Target, a RidA family protein from Actinomycetes: MSKTAVSTENAPKPPAKFSQAVRKGNLLQVAGQVAFDPATNEIVGDDVVGQTRQTFKNIEAVLAEAGSSLADAIMVRVYLTDTAHFAPFNEVYNELIGDAPHAARTTVYVGLPGELLVEIDVLCVVD

Starting nanobody (VHH): DVQLVESGGGLVQPGGSLRLSCAASGFIFSDYDMGWFRQAPGKEREFIGSISRKRGKTFYAVSEKGRFTISRDNSKNTLYLQMNSLRPEDTAVYYCAAAKYVFGAPAPIYWGQGTLVTVSS

Folding the sequences together gives this model.
Amino acid sequence: MSKTAVSTENAPKPPAKFSQAVRKGNLLQVAGQVAFDPATNEIVGDDVVGQTRQTFKNIEAVLAEAGSSLADAIMVRVYLTDTAHFAPFNEVYNELIGDAPHAARTTVYVGLPGELLVEIDVLCVVD
Amino acid sequence: DVQLVESGGGLVQPGGSLRLSCAASGFIFSDYDMGWFRQAPGKEREFIGSISRKRGKTFYAVSEKGRFTISRDNSKNTLYLQMNSLRPEDTAVYYCAAAKYVFGAPAPIYWGQGTLVTVSS
């Protein structure tokens, strides 16, 4: 099966040669999303809580365009800039991720440009 | 009205140093990421580097190779560019710029008028 790019104006446009998500067969990979407002490209949220909410909003917009949702997620990769962000991030994550069975998750600490505090990518399996 | 006013340009010998300032008014300076650009005669405007609005994270174009340092003082609404080991190739008009987002090079909303730096014997 050839791969298909997913694109929506309801999520930030990629700044380089990559897609918001790619589907091939039953696999749907959402590219790492950050807290940009899709209309203005401004960062939404002064802290990790606000940025996580916008990041999930962007992920959900991409998934909706692909006919999927977070319920289809099997892997969530979380990139935080500071270990102090883990607890407040998790409170928002637990609120937004939905019901069991939950996706697998990896959380790591990295550099992100400028005032970005969180980045998240998601792998979904769709039937 | 938004204003960005660069100063500190001038004539300097090769190997010398200059510190450029950019005074900002007409907007809340601490809400904006800031950047420096330059334009040499006959060339397109070139990104030098940027600094984020709250945490002061800097990002530099690879071509600068550690000779330039960007800083900001939010209490004085001022952006700075320290340029060391200047070369004739650094001759350009230097512009400060303001943007609301960072992803490497900023996409500026506001621009200054520029200040000329000439590096010559």

Numbering is sequential along each chain rather than by an antibody scheme. All structures and outcomes are computed predictions, and no binding was measured.

The site lies on target loops. Binder CDR2 residues Ser52, Arg53, Lys54 and Arg55 surround target Glu115 with hydrogen bonds, and Arg55 adds a salt bridge to it. Lys54 pairs with target Asp46, and binder Lys57 hydrogen-bonds to the backbone of target Leu112. In CDR3, Phe103 rests against target Pro15, Phe36 and Pro113.

## Variant 1

Mutating binder Tyr32 to Ser and Tyr101 to Gly makes the modelled interface deteriorate. Tyr32, in CDR1, has no stable target contact, and Tyr101 only grazes target Phe36 and Asn41. These sparse contacts do not explain why the variant cannot be placed reliably.

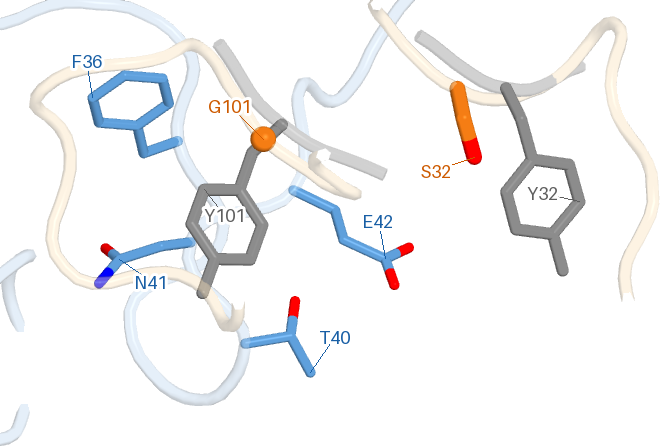
Tyr101 to Gly and Tyr32 to Ser are shown with target Phe36 and Asn41, with old side chains gray, new ones orange and target residues blue. In every panel, a dashed line is a polar contact in that particular model; a bond that most other predictions lack is treated as absent in the text.

## Variant 2

With Tyr101 to Gly and Val102 to Ala, the modelled interface deteriorates relative to the start. Both original residues lightly touch target Phe36. Trimming them together may remove weak support for CDR3, although the variant's position is too uncertain to tell.

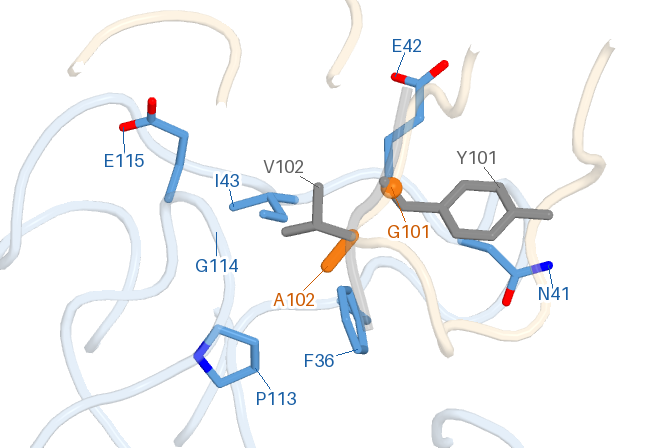
Tyr101 to Gly and Val102 to Ala appear with target Phe36, Asn41 and Pro113.

## Variant 3

Lys100 to Thr with Tyr101 to Glu causes the modelled interface to deteriorate, so the starting design remains the current lead. Lys100 brushes target Glu42. Removing a positive charge and adding a negative one near this acid may be why no clear binding mode emerges.

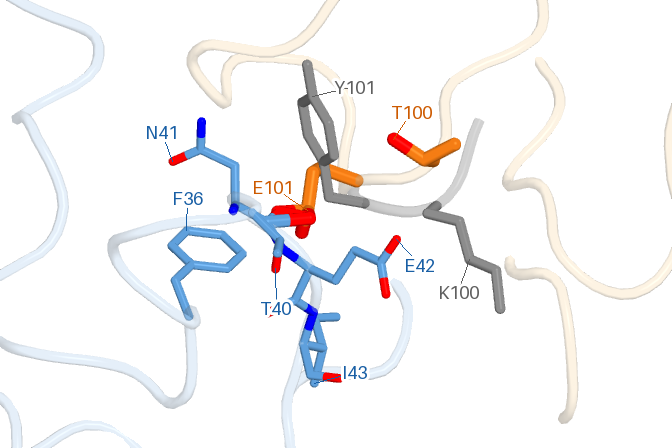
Lys100 to Thr and Tyr101 to Glu are drawn with target Asn41 and Glu42.

## Variant 4

Lys57 to Arg and Ala105 to Met improve the modelled interface, and this variant becomes the current lead. Where lysine bonds only to the backbone of target Leu112, arginine also reaches those of Gly114 and Leu116, as suits a group with several hydrogen-bond donors. Met105 lies against target Pro15 and Phe36, a nonpolar patch that alanine does not engage.

Binder Phe103 gives up those two contacts, while Val102 settles against target Phe36 and Tyr101 bonds to the backbone of target Thr40. Either mutation, or both, could account for the gain.

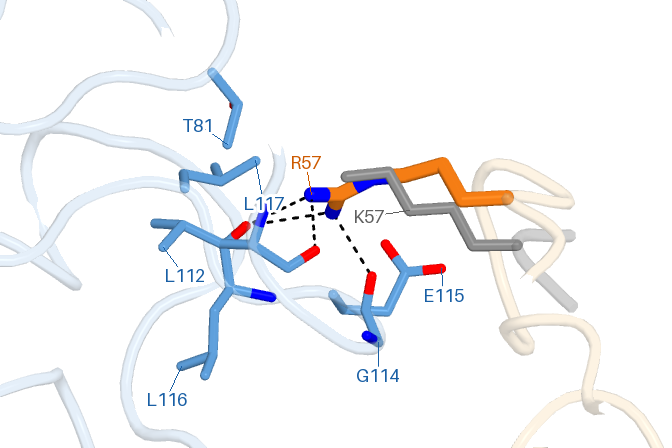
Lys57 to Arg is shown with target Leu112, Gly114 and Leu116.

## Variant 5

Arg53 to Tyr, Tyr101 to Gly and Val102 to Ala leave the modelled interface essentially unchanged and are not retained. Tyr53 still lies against target Glu115 but lacks the backbone hydrogen bond. Gly101 loses the bond to target Thr40, and Ala102 only skims target Phe36 and Pro113. A new contact between binder Phe59 and target Pro113 may offset these losses.

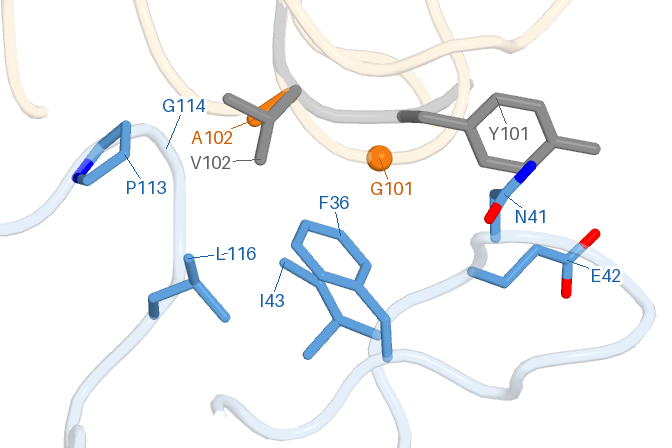
Tyr101 to Gly and Val102 to Ala appear with target Phe36, Asn41 and Pro113.

## Variant 6

On changing Arg55 to Asn, Tyr101 to Arg and Met105 to Leu, the modelled interface deteriorates sharply. No dependable placement remains. Neutral asparagine cannot keep the salt bridge to target Glu115, and branched leucine may fit target Pro15 and Phe36 less well than flexible methionine, but the three effects cannot be separated.

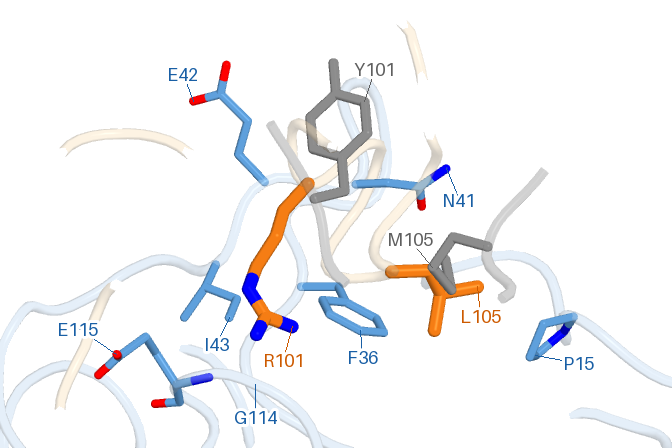
Met105 to Leu and Tyr101 to Arg are overlaid on the current lead's pose, with target Pro15, Phe36 and Glu42.

## Variant 7

Lys100 to Arg and Val102 to Ala make the modelled interface deteriorate greatly. In the current lead, Lys100 rests on target Glu42, and Val102 on target Phe36 and Pro113. The variant has no well-defined pose. Since variant 5 tolerates Ala102, the bulkier arginine is the likelier cause, though the accompanying mutations differ.

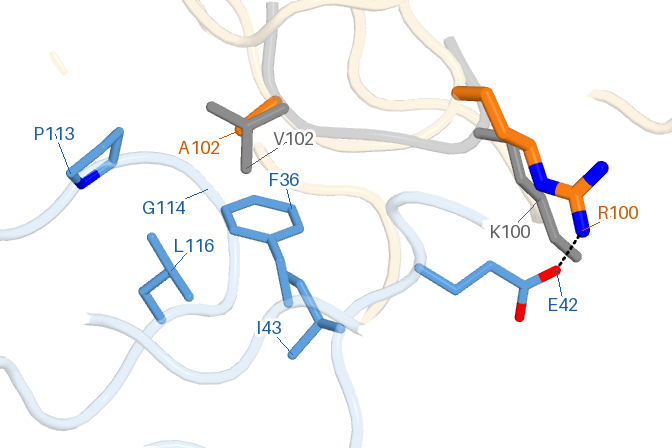
Lys100 to Arg and Val102 to Ala are drawn with target Phe36, Glu42 and Pro113.

## Variant 8

Ser52 to Tyr is combined with Met105 to Thr, and the modelled interface deteriorates markedly. Ser52 fits against target Gly114 and hydrogen-bonds to Glu115, probably leaving little room for a ring. Threonine may also be too short to cover target Pro15 and Phe36. The new contacts cannot be assigned reliably.

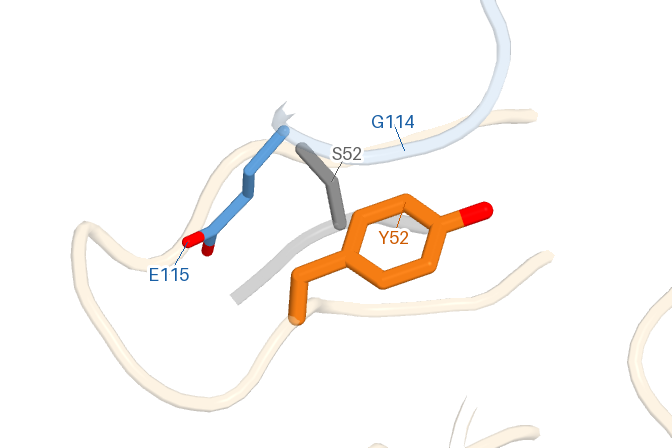
Ser52 to Tyr is shown with target Gly114 and Glu115.

## Variant 9

With Arg53 to Asn and Lys54 to Ile, the modelled interface deteriorates severely. Both original residues hold target Glu115 through their backbones, whereas the variant finds no convincing position. Losing two positive charges near an acidic surface may be responsible, as may a change in loop shape.

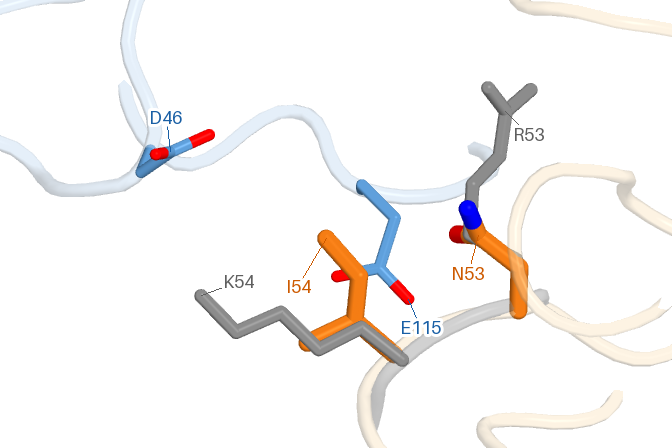
Arg53 to Asn and Lys54 to Ile are overlaid on the current lead's pose, with target Asp46 and Glu115.

## Variant 10

Ser52 to Arg and Tyr101 to Phe bring a large deterioration of the modelled interface, leaving the pose unresolved. Phenylalanine lacks the hydroxyl that bonds to target Thr40, but variant 5 loses that bond at no net cost. Crowding by arginine beside target Gly114 and Glu115 is therefore more plausible, despite its complementary charge.

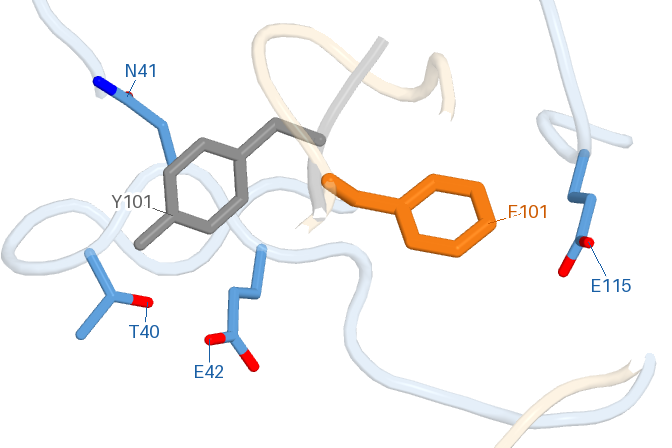
Tyr101 to Phe appears with target Thr40, Asn41 and Glu42.

## Variant 11

After mutation of Ser52 to Gln and Val102 to Ile, the modelled interface deteriorates steeply. Glutamine can form hydrogen bonds but is probably too long to reproduce serine's bond to target Glu115. Isoleucine adds bulk where valine meets target Phe36 and Pro113. With the placement uncertain, neither effect is established.

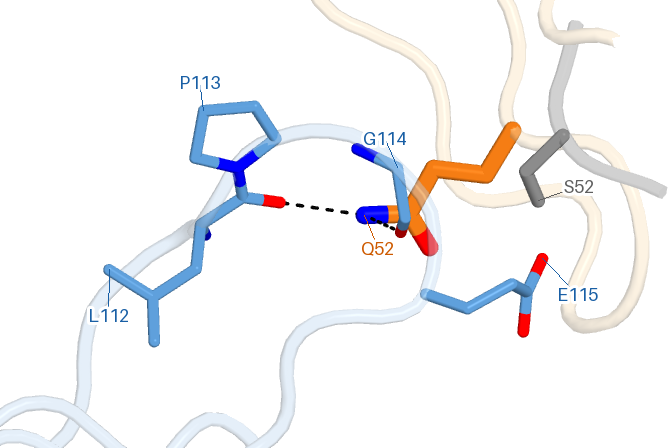
Ser52 to Gln is drawn with target Pro113, Gly114 and Glu115.

## Variant 12

Ser52 to Asp and Arg53 to Gln cause the modelled interface to deteriorate substantially. Both positions contact target Glu115 in the current lead. Placing an acid beside that carboxylate while removing a nearby positive charge is likely to be repulsive, and no credible pose results.

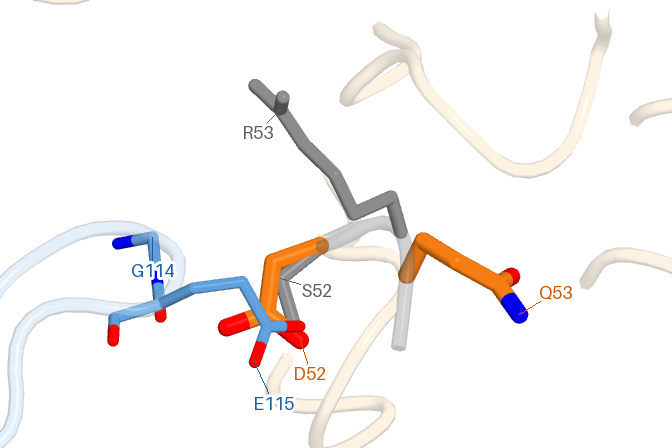
Ser52 to Asp and Arg53 to Gln are overlaid on the current lead's pose, with target Gly114 and Glu115.

## Variant 13

When Ser52 to Ile accompanies Arg55 to Tyr, the modelled interface deteriorates heavily. Isoleucine cannot supply serine's hydrogen bond to target Glu115, nor tyrosine the arginine's salt bridge. Losing both may explain why the nanobody no longer has a clear position on the target.

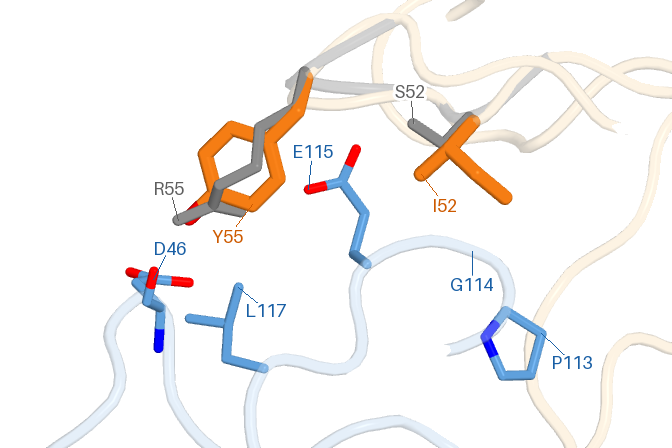
Ser52 to Ile and Arg55 to Tyr are overlaid on the current lead's pose, with target Glu115 and Leu117.

## Variant 14

With Lys54 to Arg and Tyr101 to Gly, the modelled interface improves, and this variant replaces variant 4 as the current lead. Arg54 keeps the backbone bond to target Glu115 and forms a salt bridge with target Asp46, which lysine makes in the starting design but not in variant 4.

Gly101 gives up tyrosine's packing and its bond to target Thr40. Meanwhile, binder Lys100 gains a backbone-to-backbone hydrogen bond with target Ile43, Val102 reaches target Leu116, and the Pro106 backbone bonds to target Asn41. Binder Arg57 loses its bond to target Leu112. Glycine may let CDR3 settle differently, but it also occurs in variants 1, 2 and 5 without a gain, so any benefit appears to depend on context.

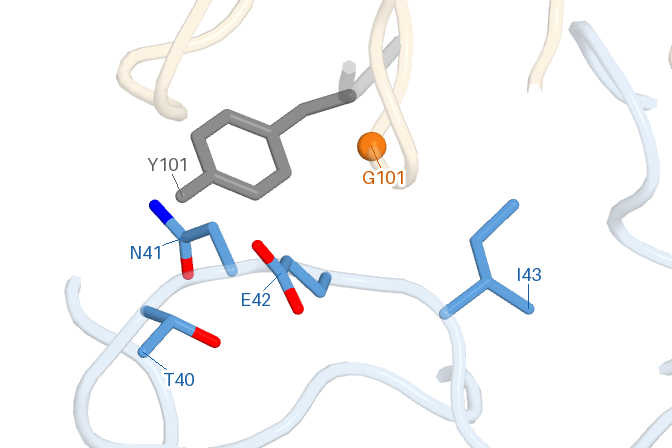
Tyr101 to Gly is shown with target Thr40, Asn41, Glu42 and Ile43.

## Variant 15

Ala99 to Ser, Val102 to Ala and Pro106 to Gly improve the modelled interface greatly, and all are retained. Position 99 has no stable target contact before or after. Ala102 keeps target Pro113 but releases Phe36 and Leu116, while Gly106 trades proline's packing on target Pro15 and its bond to Asn41 for glancing contacts.

The gains lie elsewhere: the binder Met105 backbone bonds to target Asn41, binder Ala107 meets target Glu42, and Arg57 regains target Leu112. A slimmer, more flexible CDR3 may seat its other residues better. No single mutation can be credited, and Ala102 brings no gain in its earlier combinations.

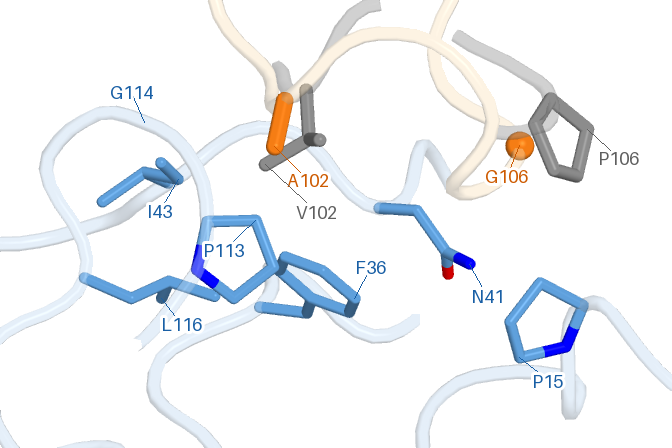
Val102 to Ala and Pro106 to Gly appear with target Pro15, Phe36, Asn41 and Pro113.

## Final design and target preferences

Variant 15 is the best design overall, with a confidently modelled interface that improves greatly on the start. It carries Lys54 to Arg, Lys57 to Arg, Ala99 to Ser, Tyr101 to Gly, Val102 to Ala, Ala105 to Met and Pro106 to Gly.

Final sequence: DVQLVESGGGLVQPGGSLRLSCAASGFIFSDYDMGWFRQAPGKEREFIGSISRRRGRTFYAVSEKGRFTISRDNSKNTLYLQMNSLRPEDTAVYYCAASKGAFGMGAPIYWGQGTLVTVSS

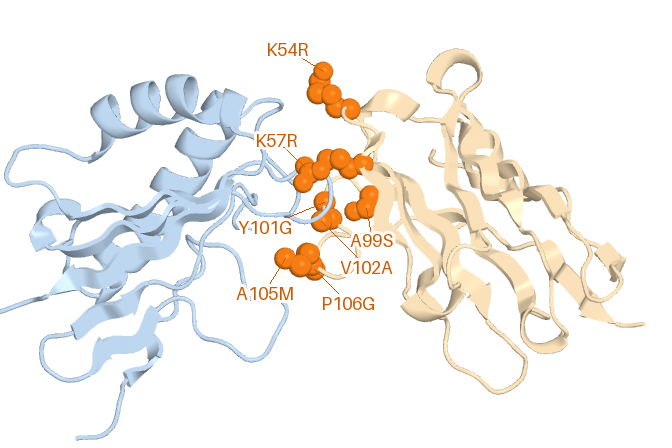
The whole final complex is shown with the target pale blue, the binder pale orange and side chains that differ from the start as orange spheres.

The predictions favor a positively charged CDR2 built around target Glu115. This means a small hydrogen-bonding serine at binder position 52, backbone bonds from positions 53 to 55, and arginines at 55 for target Glu115, at 54 for target Asp46 and at 57 for the target backbone at Leu112, Gly114 and Leu116.

In CDR3, they favor a long, flexible nonpolar methionine at 105 over target Pro15, Phe36 and Pro113, and lysine at 100 alongside target Glu42 and Ile43. Small residues at 101, 102 and 106 suit the final combination, although shrinking 101 and 102 in the starting design is unfavorable.

The predictions argue against larger or acidic residues at binder position 52 and against replacing Arg55, Lys100 or Met105. Each of these changes occurs only alongside other mutations, so the case is strongest for Ser52, where chemically diverse replacements all accompany a large deterioration of the modelled interface.